Scientist: The target is a ProQ/FinO domain-containing protein from the Rhizobium/Agrobacterium group: MTENSTTETSKPWRLSKGPITANAYDLKKAEAINALLGSPAGILPTSESDPILPFAIGLFETFKSRLRDDATPTQLRRATAIYTHAKNYLLACAQPDSMRHDIDGRPVAPVSEEDRLSSQLRFADILRSRKLLQTDASAQGDDAASRQPEPAAADAPQN

The starting design is an 86-residue minibinder: NYFGIDLSGMSKEELRELMAQVARDYIFKNNPELQRQFDEQFQAMDDEGIIDQFMRLFNASDISEEDYDLFVEVLEAFWDAMEEEQ

The two are predicted to dock like this:
């Protein structure tokens, strides 16, 4: 094992000082899953203090076995896809000691090194996209102002 | 019927273009260069690639709770259209 990979600063996934917790959008996504089930699943957050817990392999089949009679596996697949593509879900999976959990929220296995890397890359792609969108908003305002026929006259604000 | 039109009546190609327009209106906000790059990538993507790109942009942007529902509604309409063609 080389120290170079551990000293690389390319990873925006910081070691979390505690669990990755749900935001309002994560809760909305989690609620969409729970609404399809006969009873709420312990793995899913219900408040902003609750952790985002990576799903065990095969958890989809467990969710499916608990579907309400008026819910379909297609609805479940879509709701789980929306939840598991979220930034905080990927960040939870990306942690170096991340665990997969059963439907009750109990840890059952580590997230594989391959899946941790995949989650790190997908999280980084989201952050890169956010940075581009932030730069675009900044360029729309600041760049237009600084590109006036007299950009050097900005010595008063810049000098 | 989010846009005053019945999304379930739209073709897959129409919904694909609607997804692109939602990204242009809510994510790229009239940035011509980012819009051009997105349009080039969009033209080359298959249906599953577009879904992944849409979700990535969805998760990268600071969208309102109201706009969240729009994104989900359009995404689900496109999923329905894909399943109908299978």
């Amino acid at each position: 094992m080389t120290e170079n990979s551990t000293t690389e600063t390319s990873k925006p996934w910081r070691l979390s000082k505690g669990p990755i917790t749900a935001n309002a959008y994560d809760l909305k996504k989690a609620e969409a899953i729970n609404a399809l089930l006969g009873s709420p699943a312990g793995i899913l957050p219900t408040s902003e203090s609750d952790p985002i817990l990576p799903f065990a392999i095969g958890l989809f089949e467990t969710f499916k076995s608990r579907l309400r009679d008026d819910a379909t596996p297609t609805q479940l697949r879509r709701a789980t896809a929306i939840y598991t593509h979220a930034k905080n879900y990927l960040l939870a999976c990306a942690q170096p000691d991340s665990m997969r959990h059963d439907i009750d929220g109990r840890p059952v296995a580590p997230v594989s090194e391959e899946d941790r890397l995949s989650s790190q890359l997908r999280f980084a792609d989201i952050l890169r996209s956010r940075k581009l969108l932030q730069t675009d908003a900044s360029a729309q305002g600041d760049d237009a102002a600084s590109r006036q026929p007299e950009p050097a006259a900005a010595d008063a604000p810049q000098n | 019927n989010y846009f005053g039109i019945d999304l379930s009546g739209m073709s897959k190609e129409e919904l694909r273009e609607l997804m692109a327009q939602v990204a242009r209106d809510y994510i790229f906000k009239n940035n011509p260069e980012l819009q051009r790059q997105f349009d080039e990538q969009f033209q080359a993507m298959d249906d599953e690639g577009i879904i992944d790109q849409f979700m990535r942009l969805f998760n990268a942007s600071d969208i309102s709770e109201e706009d969240y529902d729009l994104f989900v509604e359009v995404l689900e309409a496109f999923w329905d259209a894909m399943e109908e063609e299978q």

How does it sit?

Colleague: Its third and fourth helices and their connecting loop supply most contacts. They face the target's Y25, I82 and H85 and the positively charged K28, K29, R78 and R130. An earlier stretch of the binder reaches target L133 and D136. All structures and binding effects here are computed, not measured, and may be mistaken.

Scientist: What does E65G do, in the binder's fourth helix?

Colleague: The swap is computed to be unfavorable. E65 only grazes target Y25 and K28, and glycine makes no lasting contact. The neighboring loop gains contacts with Y25, but binder N31 and L34 lose target D136. Glycine's flexibility may loosen the helix.

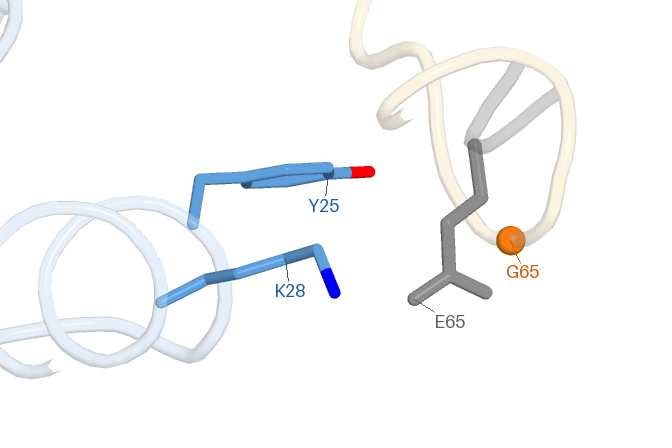
E65G beside target Y25 and K28, with the old side chain gray, the new one orange and target residues blue. Only one of the repeated predictions is pictured each time, with dashes for its possible hydrogen bonds; a bond that most other predictions lack is treated as absent in the text.

Scientist: And D69I, a turn further along?

Colleague: That is computed to be unfavorable too. D69 forms a salt bridge, a pairing of opposite charges, with target K28. Uncharged isoleucine gives that up and gains no steady contact.

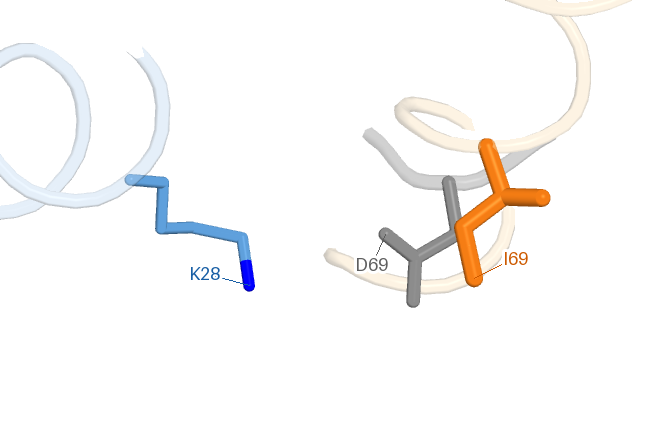
D69I with target K28.

Scientist: How about R56Q in the third helix?

Colleague: The computed effect is unfavorable. Arginine rests against target D125. Glutamine keeps that contact and adds hydrogen bonds to the D125 backbone and target S129, so the contacts don't explain the result.

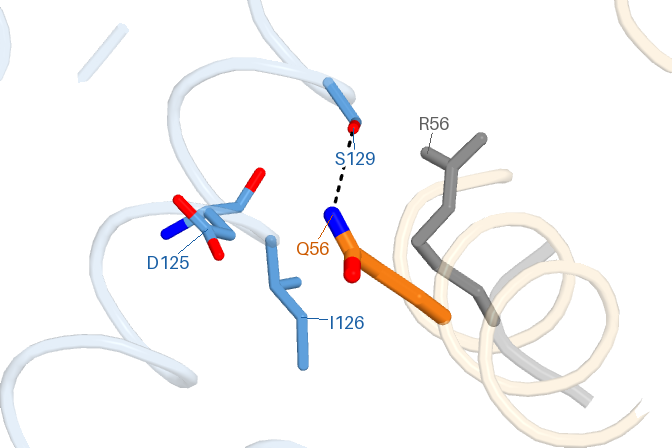
R56Q with target D125, I126 and S129.

Scientist: What about Y68N in the fourth helix?

Colleague: It is computed to be strongly unfavorable. The tyrosine ring lies against target Y25, K28 and K29, while the smaller asparagine just brushes the first two. Binder E65 gains a salt bridge to K28, but D62 loses its bridge to target R130, and L34 leaves target D136. The broad ring probably steadies the interface.

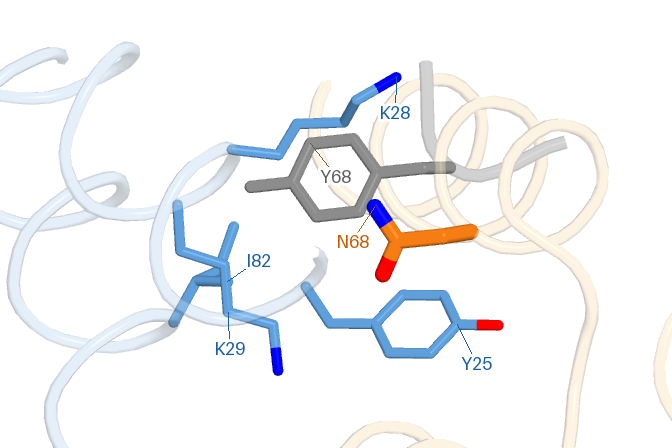
Y68N with target Y25, K28, K29 and I82.

Scientist: And N59E in the third helix?

Colleague: This swap is computed to be favorable, and the variant becomes the current lead. Asparagine hydrogen-bonds to target K29 and the H85 backbone, and touches I126. Glutamate makes a salt bridge with K29, fits against A86 and I126, and hydrogen-bonds to the K87 backbone, while its own backbone bonds to R130. Binder M55 also gains target I82, and binder E65 settles against target Y25. A longer, negative side chain seems to suit this spot beside a lysine.

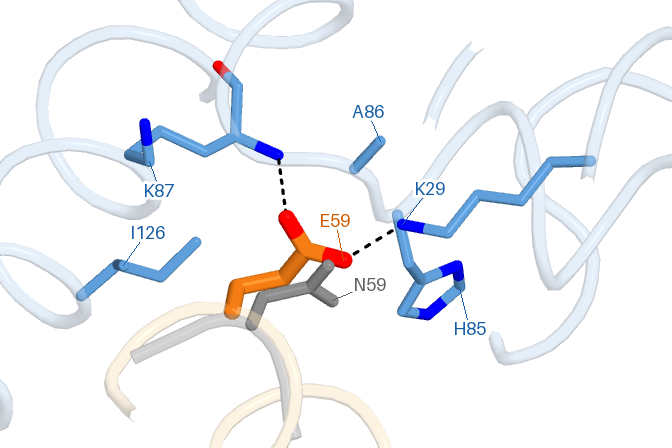
N59E with target K29, H85, A86, K87 and I126, the old binder overlaid on the new pose.

Scientist: With E59 in place, what does S64T do in the loop?

Colleague: It comes out unfavorable in the computation. Both side chains only skim target Y25, yet the binder shifts. Threonine's branching may suit the loop less, though the contacts offer no explanation.

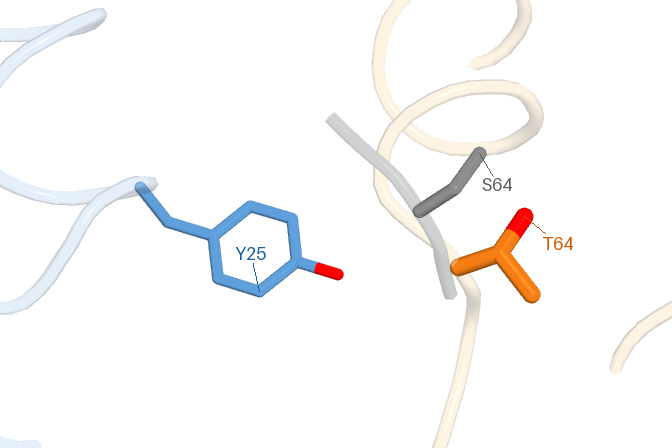
S64T with target Y25.

Scientist: What happens with Y68E?

Colleague: A large unfavorable effect is computed. The binder takes a different pose, with glutamate bridging to target R77 and R78, in place of tyrosine's packing on Y25, K28 and K29. As with asparagine, losing the ring looks costly, even with new salt bridges.

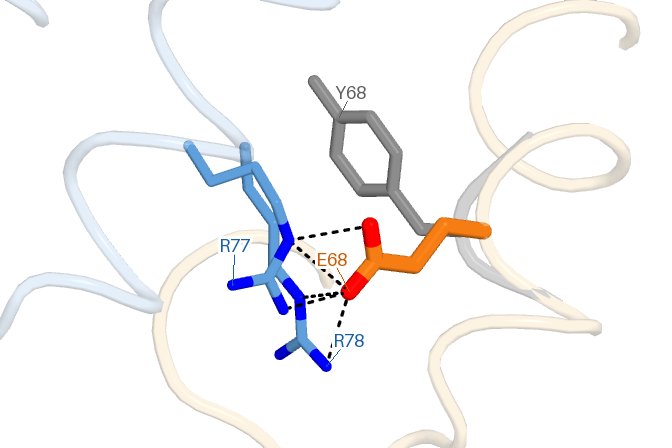
Y68E with target R77 and R78, the old binder overlaid on the new pose.

Scientist: And E59Q?

Colleague: That is computed to be highly unfavorable, and the binder can't be placed reliably. Glutamine has nearly glutamate's shape but no charge for target K29, which suggests charge matters. Neutral asparagine does give a pose, though, so fit probably matters too.

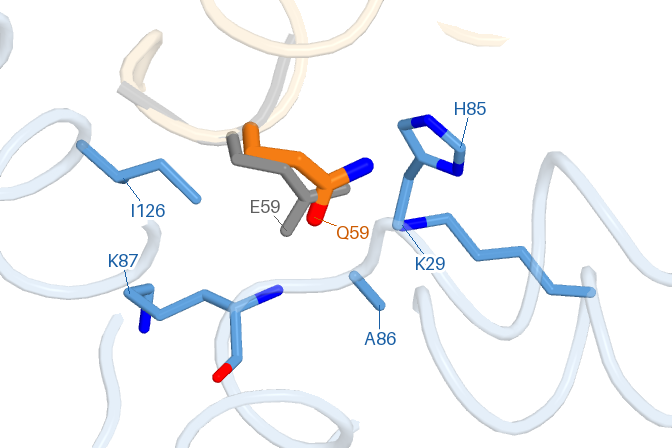
E59Q overlaid on the earlier pose, with target K29, H85, A86, K87 and I126.

Scientist: How does D69W fare?

Colleague: It is computed to be very unfavorable. Tryptophan leans on target K28 where aspartate forms a salt bridge, and the pose moves. Together with isoleucine, this suggests that hydrophobic bulk can't replace the charge pair.

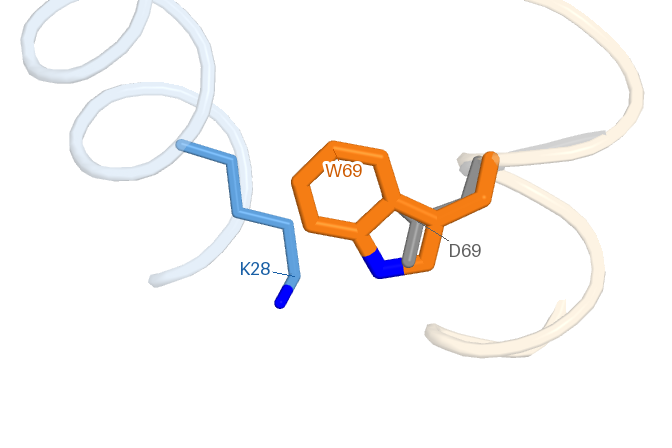
D69W with target K28, the old binder overlaid on the new pose.

Scientist: What about Q41D in the second helix?

Colleague: The swap is computed to be roughly neutral and isn't carried forward. Neither residue holds a steady contact with the target, so the added charge apparently has no partner.

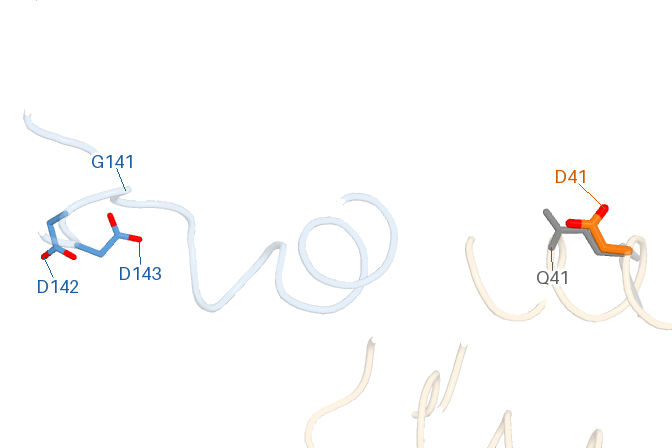
Q41D with target G141, D142 and D143.

Scientist: And D62G in the loop?

Colleague: Unfavorable, by the computation. Aspartate pairs with target R130, whereas glycine has no side chain to offer. Both the lost salt bridge and a floppier loop could contribute.

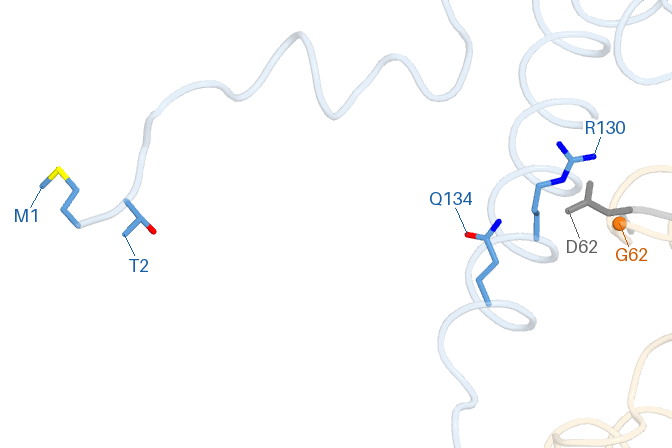
D62G with target M1, T2, R130 and Q134.

Scientist: Next door, what does I63W do?

Colleague: It is computed to be unfavorable. The backbone hydrogen bond to target Y25 survives, but the binder shifts, with L75 losing target I82 and E83 losing its salt bridge to target R78. The larger ring may disturb how the loop positions the fourth helix.

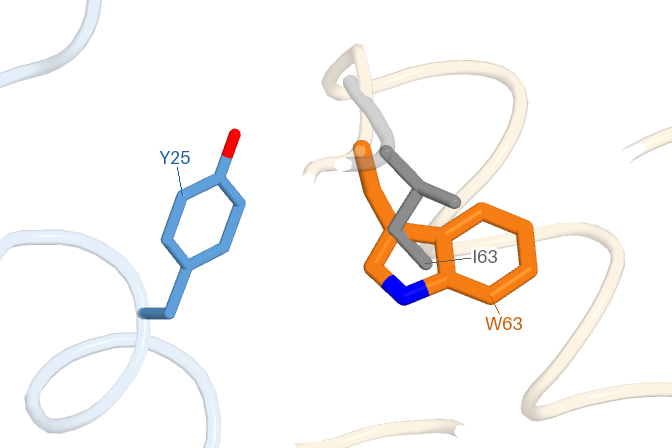
I63W with target Y25, the old binder overlaid on the new pose.

Scientist: How about L75Y in that helix?

Colleague: The computed outcome is strongly unfavorable. Leucine sits against target I82, and tyrosine touches both I82 and R78. As the pose slides, binder E76, W79 and E83 gain contacts with target R78, R77 and T74, respectively, but E83 loses its salt bridge to R78. Tyrosine may be too large for a snug hydrophobic fit.

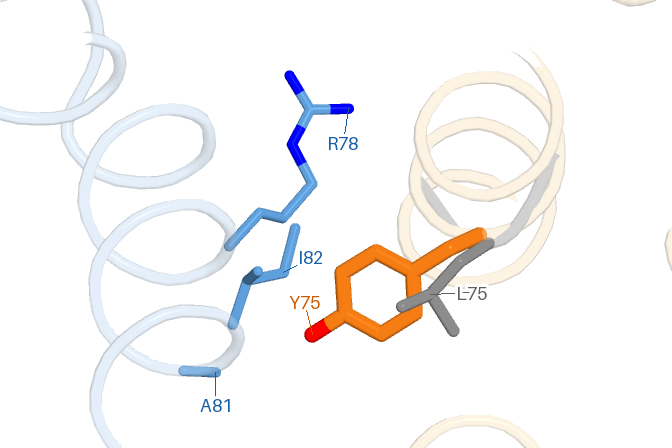
L75Y with target R78, A81 and I82, the old binder overlaid on the new pose.

Scientist: And E59R?

Colleague: It is computed to be heavily unfavorable, with no trustworthy pose. Arginine would bring a positive charge to where glutamate pairs with target K29, so repulsion is plausible. Since glutamine also fares poorly, losing the negative charge may be enough.

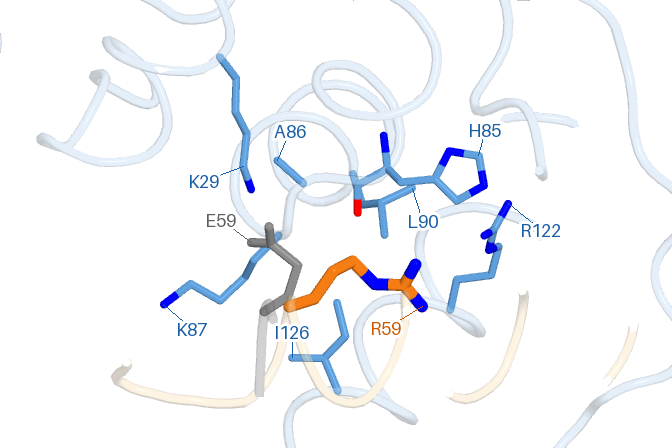
E59R with target K29, H85, A86, K87, L90, R122 and I126.

Scientist: What does I63D do?

Colleague: That swap is computed to be sharply unfavorable. The backbone bond to target Y25 gives way to a glancing contact, and binder E65 stops packing there. The shifted pose gains a salt bridge from binder D52 to target R122, without making up the loss. Considering tryptophan too, a medium-sized hydrophobic residue may best support this loop.

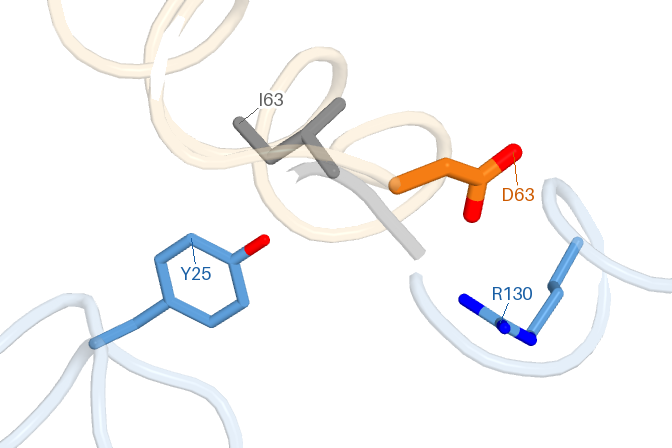
I63D with target Y25 and R130.

Scientist: And D52V in the third helix?

Colleague: It is computed to be favorable, making this variant the current lead. Aspartate and valine both have only marginal contact with target H85, so the contacts leave the gain unexplained.

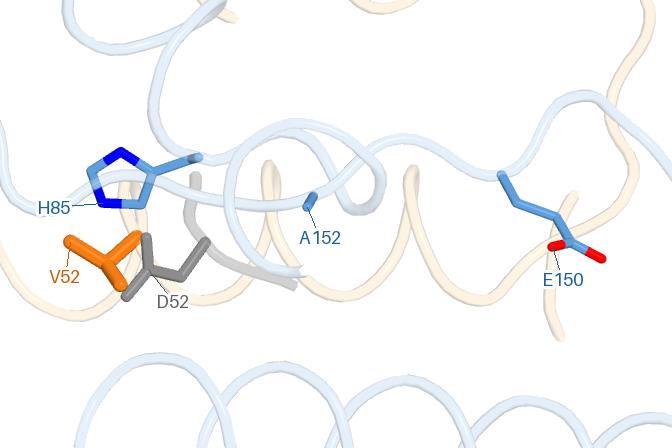
D52V with target H85, E150 and A152.

Scientist: Which design comes out best overall?

Colleague: The one carrying N59E and D52V: NYFGIDLSGMSKEELRELMAQVARDYIFKNNPELQRQFDEQFQAMDDEGIIVQFMRLFEASDISEEDYDLFVEVLEAFWDAMEEEQ

It is computed to be far more favorable than the start, and its interface is predicted with confidence.

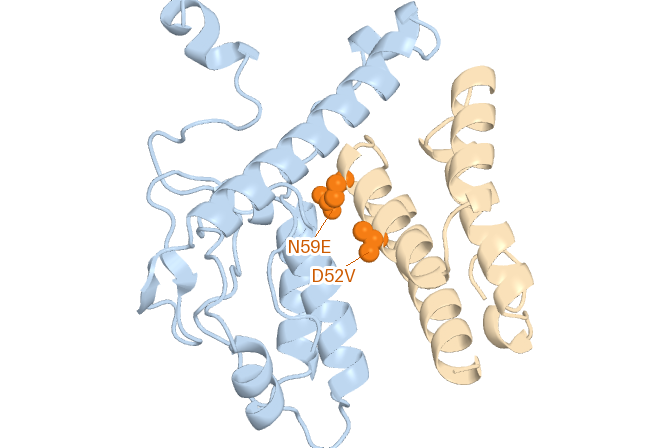
The final complex, with the target pale blue, the binder pale orange and the changed side chains as orange spheres.

Scientist: So what does this target want from a binder?

Colleague: The predictions favor acidic side chains placed against its positive ones: binder E59 at K29, D62 at R130 and D69 at K28. Binder D80 and E83 also pair with target R78, though no swap tests them. Packing calls for an aromatic ring at binder 68 against target Y25, K28 and K29, leucine at 75 against I82, and isoleucine at 63, whose backbone bonds to Y25. For less clear reasons, the binder does better with V52, R56, S64 and E65. The predictions argue against glycine at 62 or 65, large rings at 63, 69 or 75, and acids at 63 or 68. They also disfavor removing the acid at 59, 62 or 69, and extra contacts that dislodge the pose.